Researcher: The target is a STAS domain-containing protein from Terrabacteria group bacterium ANGP1: MMDPLAAVRVILKGDVVVASLEGEVDLSNARDIREDILGSIPNTATGLILDLTNTSYLDSQGIQVLLDVTELLGVRHQRIRLIVPKDALIRQVLSLTSLLSALALDQTMEDALANFQAADL

The starting nanobody is: QVQLQESGGGLVQAGGSLRLSCAASGSIQLILGMGWYRQAPGKQRELVAHSRLGRPDRYADSVKGRFTISRDNAKNTVYLQMNSLKPEDTAVYYCNANVILSDGNAGFYWGQGTQVTVSS

With each chain numbered sequentially, how does it sit?

Modeller: Its CDR1 covers target Tyr57, Val93 and Leu96. CDR2 arginines pair with target Glu24 and Asp26, while CDR3 lies against target Ser60 and its neighbours. All structures and outcomes here are predictions, not measurements, and may be mistaken.

Researcher: Take Q29L, G33A and G107L. Binder Gln29 rests on target Leu96, Gly33 grazes target Tyr57, and Gly107's backbone hydrogen-bonds to target Ser60.

Modeller: This variant ranks lower than the start, with no reliable pose. Replacing glycines may crowd the loops or restrict their shape.

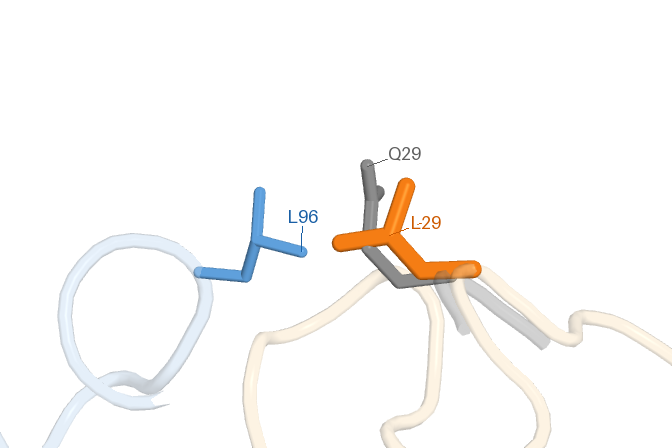
Q29L beside target Leu96, with old side chains gray, new ones orange and target residues blue. Here and below, any dashes link polar atoms that lie close in one sampled model; the discussion ignores those that don't recur across predictions.

Researcher: What about N98D, S102G and F108D? Binder Asn98 touches target Asp59 and hydrogen-bonds to Ser60, Ser102 has no steady partner, and Phe108 lies against target Leu27 and Gln61.

Modeller: Together they are predicted to improve binding, making this the incumbent. Binder Asp98 adds a hydrogen bond to target Ser60's backbone, and Asp108 bonds to target Gln61. These may outweigh repulsion from target Asp59 and the loss of binder Gly107's bond.

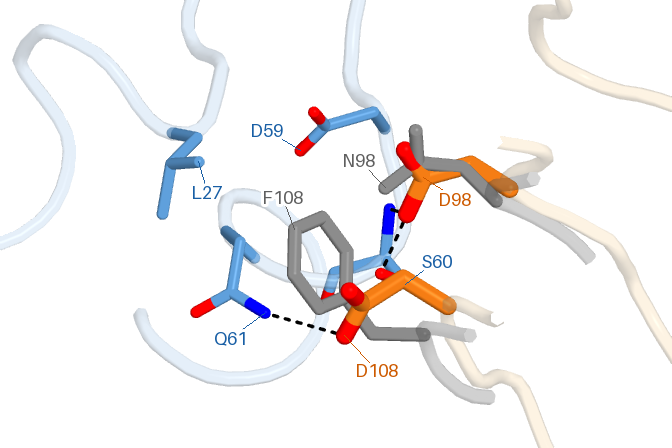
N98D and F108D near target Leu27, Asp59, Ser60 and Gln61.

Researcher: And R58Y with D108Y, replacing the salt bridge to target Asp26 and the bond to target Gln61?

Modeller: That variant is inferior by the score. Binder Tyr58 finds no steady partner and Tyr108 only brushes target Ser60. Binder Arg52 picks up target Asp26, apparently without making up for the lost polar contacts.

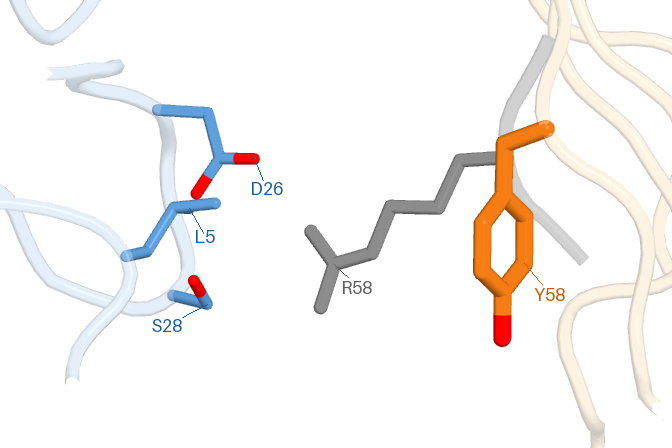
R58Y near target Leu5, Asp26 and Ser28.

Researcher: R58N also changes Asp26's partner, and comes with D103I, where the binder's aspartate skims target Ser98.

Modeller: The model finds it far less likely to bind. Binder Ile103 engages target Ser98, but the pose shifts, Asn58 loses contact, and Arg52 leaves target Glu24. The new contacts seem a poor trade for salt bridges.

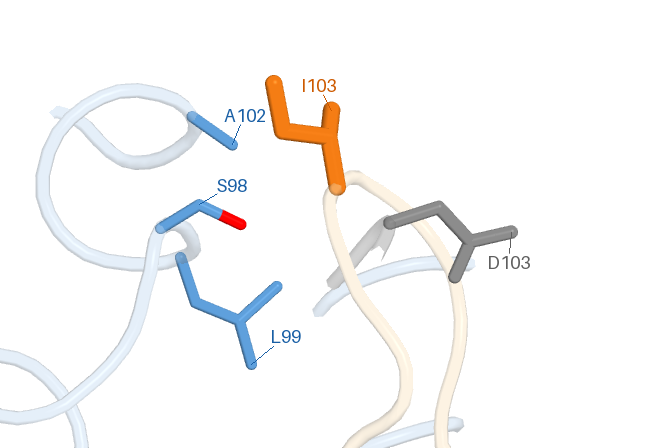
D103I near target Ser98, Leu99 and Ala102, with the old binder laid onto the new pose.

Researcher: How do L32M and A106L fare? Binder Leu32 touches target Asp59 and Val93, its backbone bonding to Tyr57; binder Ala106 meets target Ser60 and Ile63.

Modeller: They rank about level, so the incumbent stays. Binder Met32 adds target Ser60 and Leu106 reaches target Leu99, but the bond to target Gln61 disappears, perhaps cancelling the gain.

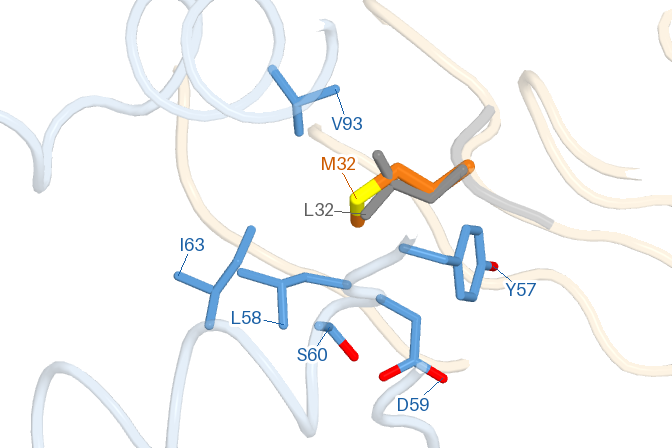
L32M among target Tyr57, Asp59, Ser60 and Val93.

Researcher: Consider D98S, I100F and N105Y. Binder Asp98 holds target Ser60, Ile100 sits on target Val93, Leu96 and Thr97, and Asn105 hydrogen-bonds to target Ser98.

Modeller: They are predicted to impair binding greatly, and no dependable pose emerges. Serine may be too short, or the rings too bulky.

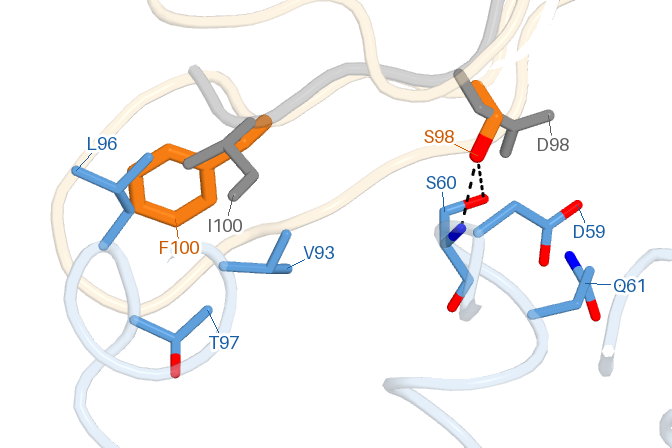
D98S and I100F near target Ser60, Val93, Leu96 and Thr97.

Researcher: What of L53Q and R55Y? Binder Leu53 contacts target Leu89, while Arg55 pairs with target Glu24 and leans on Ser56 and Tyr57.

Modeller: This ranks far lower and cannot be placed confidently. Losing a hydrophobic contact and a positive charge together could explain it.

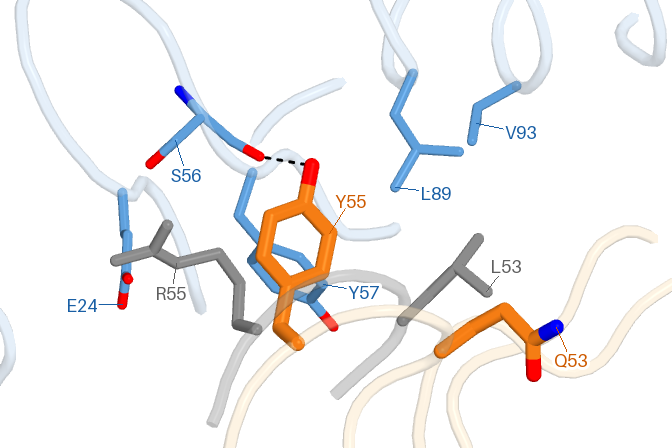
R55Y and L53Q near target Glu24, Tyr57 and Leu89.

Researcher: Then R58K and G107E? Binder Arg58 pairs with target Asp26, and Gly107 now only grazes target Ser60.

Modeller: The pair is superior by the score and becomes the incumbent. Binder Lys58 keeps the salt bridge, while Glu107 hardly meets target Ser60. The contacts don't explain the gain.

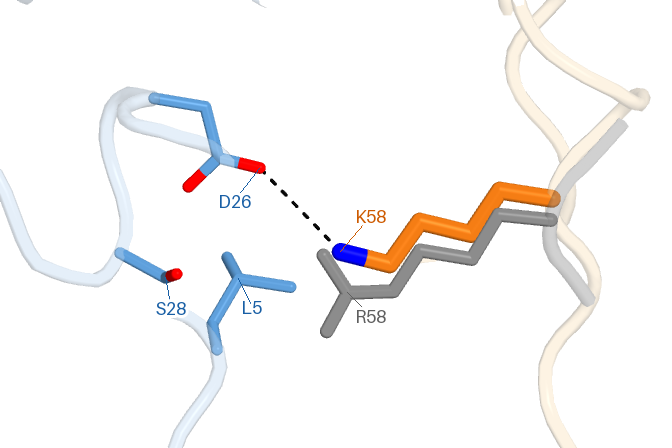
R58K near target Leu5, Asp26 and Ser28.

Researcher: Suppose D98K and E107N change both the residue bonded to target Ser60 and the one brushing it.

Modeller: Binding is much less likely, by the model, with no trustworthy pose. Lysine might seem to suit target Asp59, but it cannot accept hydrogen bonds as aspartate does, which may matter more.

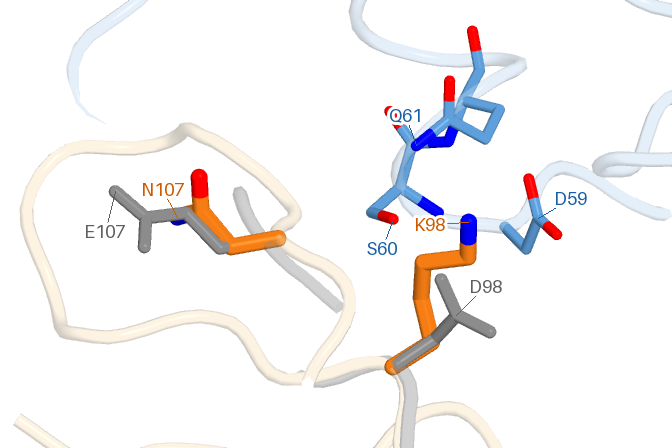
D98K and E107N near target Asp59, Ser60 and Gln61, with the variant laid onto the earlier pose.

Researcher: How about Q29Y and D98N, at the contacts with target Leu96 and Ser60?

Modeller: That variant falls far below the incumbent in rank. Binder Tyr29 scarcely reaches target Leu96. Asn98 still bonds to target Ser60, but no longer to its backbone. Either loss could be responsible.

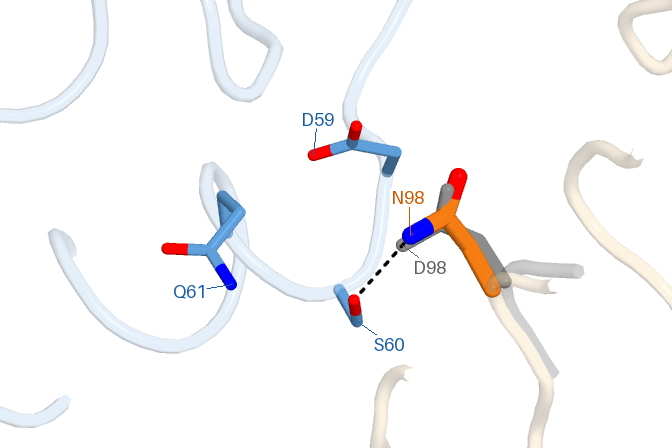
D98N beside target Asp59, Ser60 and Gln61.

Researcher: And L53M with R55L, where the binder meets target Leu89 and Glu24?

Modeller: These are predicted to impair binding. Binder Met53 preserves the Leu89 contact. Leu55 lies against target Glu24 and Tyr57 but cannot form a salt bridge, the likelier cost.

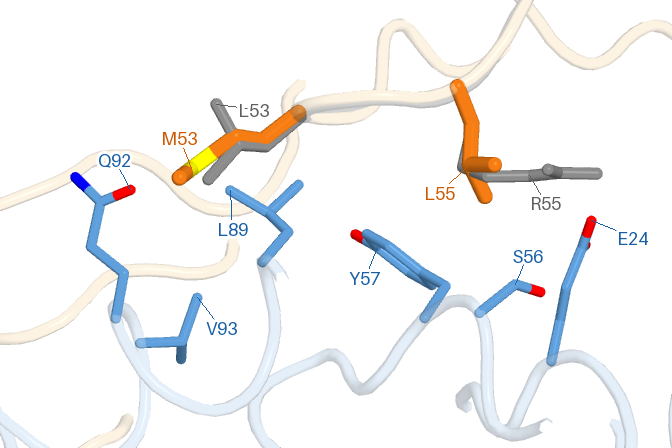
R55L and L53M near target Glu24, Tyr57 and Leu89.

Researcher: Take I100G and N105S. Binder Ile100 covers target Val93 and Leu96, and Asn105 bonds to target Ser98.

Modeller: By the score this is greatly inferior, and its pose is uncertain. Glycine presumably leaves that hydrophobic patch bare, and serine may not reach its partner.

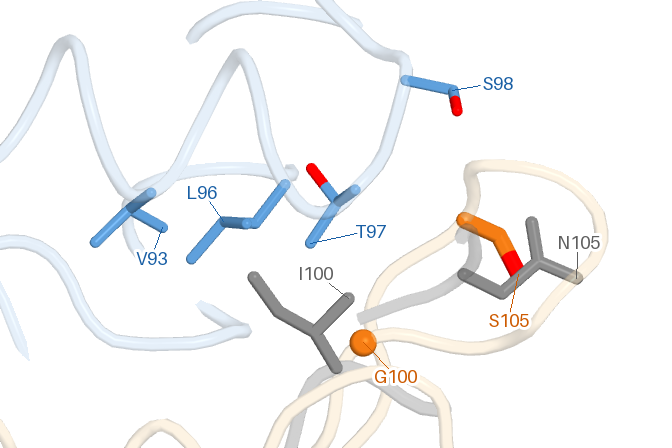
I100G and N105S near target Val93, Leu96 and Ser98.

Researcher: What about Q29F, G54F and D98N? Binder Gln29 touches target Leu96, Gly54 skims target Leu89, and Asp98 holds target Ser60.

Modeller: It is far less likely to bind, by the model, and finds no convincing pose. The rings may not fit, and asparagine may again hold Ser60 less well.

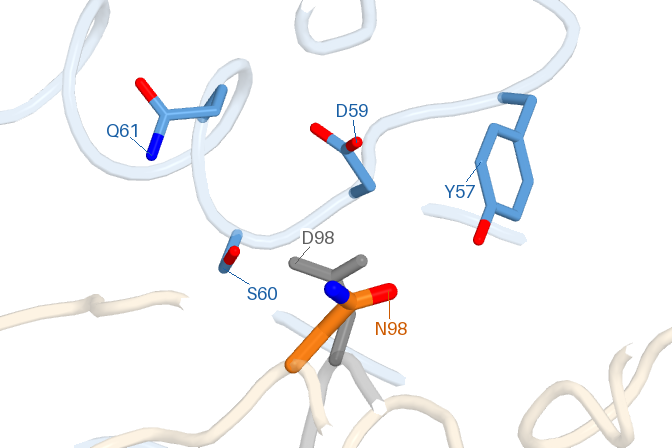
D98N near target Tyr57, Asp59, Ser60 and Gln61.

Researcher: And G33I with D103W? The old residues lightly touch target Tyr57 and Ser98, respectively.

Modeller: The ranking drops steeply, without a reliable pose. As with G33A earlier, binder position 33 may lack room for a side chain, though neither mutation appears alone.

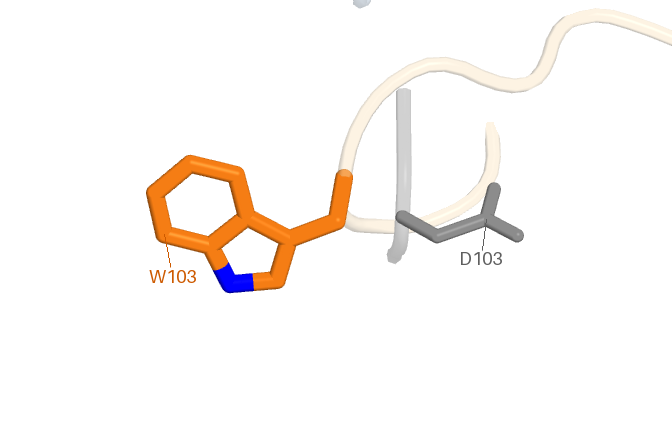
D103W with the variant laid onto the earlier pose and no target residue close enough to draw.

Researcher: Consider D57N and K58R. Binder Asp57 has no steady contact, and Lys58 pairs with target Asp26.

Modeller: They are predicted to improve binding and are carried forward, although the bond to target Gln61 goes. Binder Arg58 keeps the salt bridge, touches target Leu5 and hydrogen-bonds to Ser28. Asn57 still has no partner, but removing a negative charge may help facing this acidic patch.

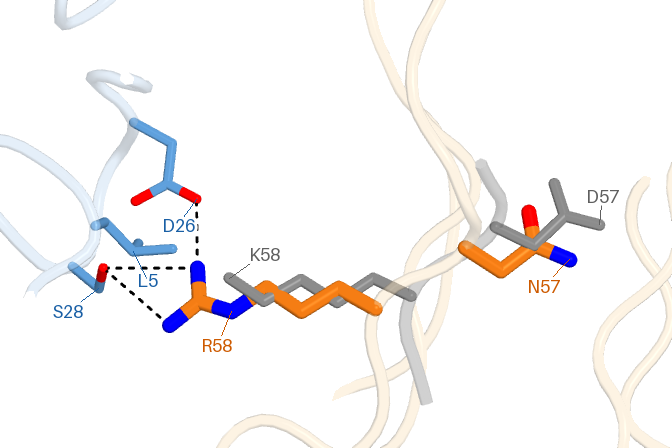
K58R and D57N near target Leu5, Asp26 and Ser28.

Researcher: What of L32F, I100S and A106V? Binder Leu32 meets target Tyr57, Asp59 and Val93, Ile100 covers target Val93 and Leu96, and Ala106 touches target Ser60.

Modeller: This variant ranks far lower, with no credible pose. Serine probably covers the hydrophobic patch poorly, and phenylalanine may crowd it.

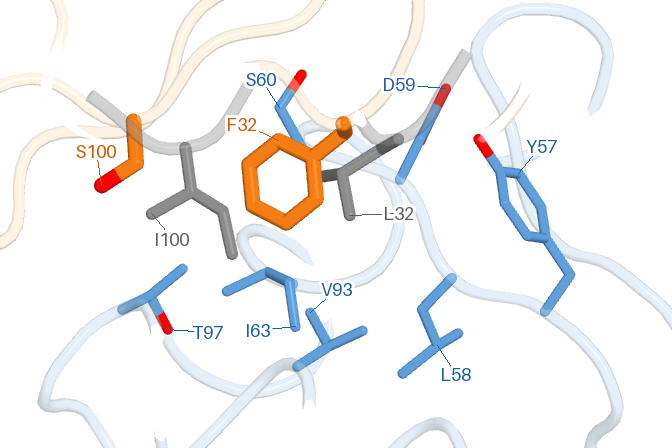
L32F and I100S near target Tyr57, Asp59 and Val93.

Researcher: And R55N with R58H, replacing the partners of target Glu24 and Asp26?

Modeller: Predicted binding is greatly impaired. Binder Asn55 only brushes target Tyr57 and Leu89, His58 has no steady contact, and Leu32 loses its backbone bond. Shorter, mostly neutral side chains seem unable to hold the acidic patch.

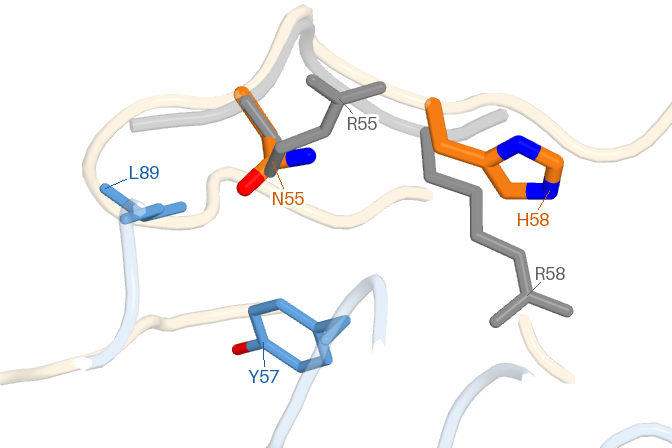
R55N and R58H near target Tyr57 and Leu89, with the old binder laid onto the new pose.

Researcher: Which design is best overall?

Modeller: The incumbent carrying D57N, N98D, S102G, G107E and F108D. It ranks far above the start, with a confidently predicted interface: QVQLQESGGGLVQAGGSLRLSCAASGSIQLILGMGWYRQAPGKQRELVAHSRLGRPNRYADSVKGRFTISRDNAKNTVYLQMNSLKPEDTAVYYCNADVILGDGNAEDYWGQGTQVTVSS

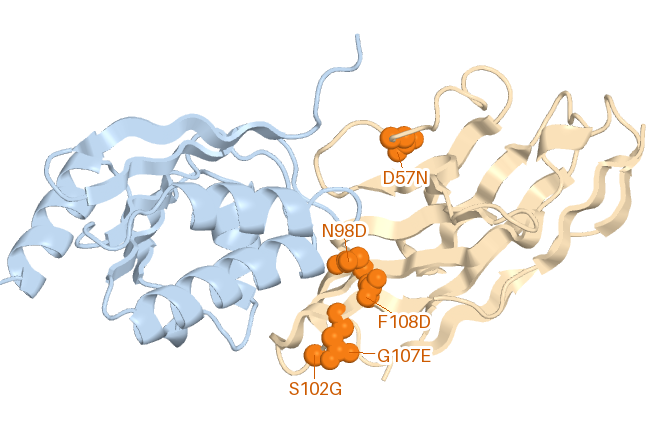
The final complex, target pale blue and binder pale orange, with changed side chains as orange spheres.

Researcher: What does this target want from a binder?

Modeller: Mutations come in groups, so individual credit is uncertain. The predictions favor long, positive side chains at binder positions 52, 55 and 58, facing target Glu24 and Asp26. They favor aliphatic residues at binder 32, 53 and 100, against target Val93, Leu89 and Leu96. Binder Asp98 suits target Ser60 and its backbone despite the nearby negative charge, and Asn105 supplies a hydrogen bond to target Ser98. They argue against neutralizing binder Arg55 or Arg58, shrinking Ile100, replacing Asp98, enlarging Gly33, or adding aromatic bulk to these loops.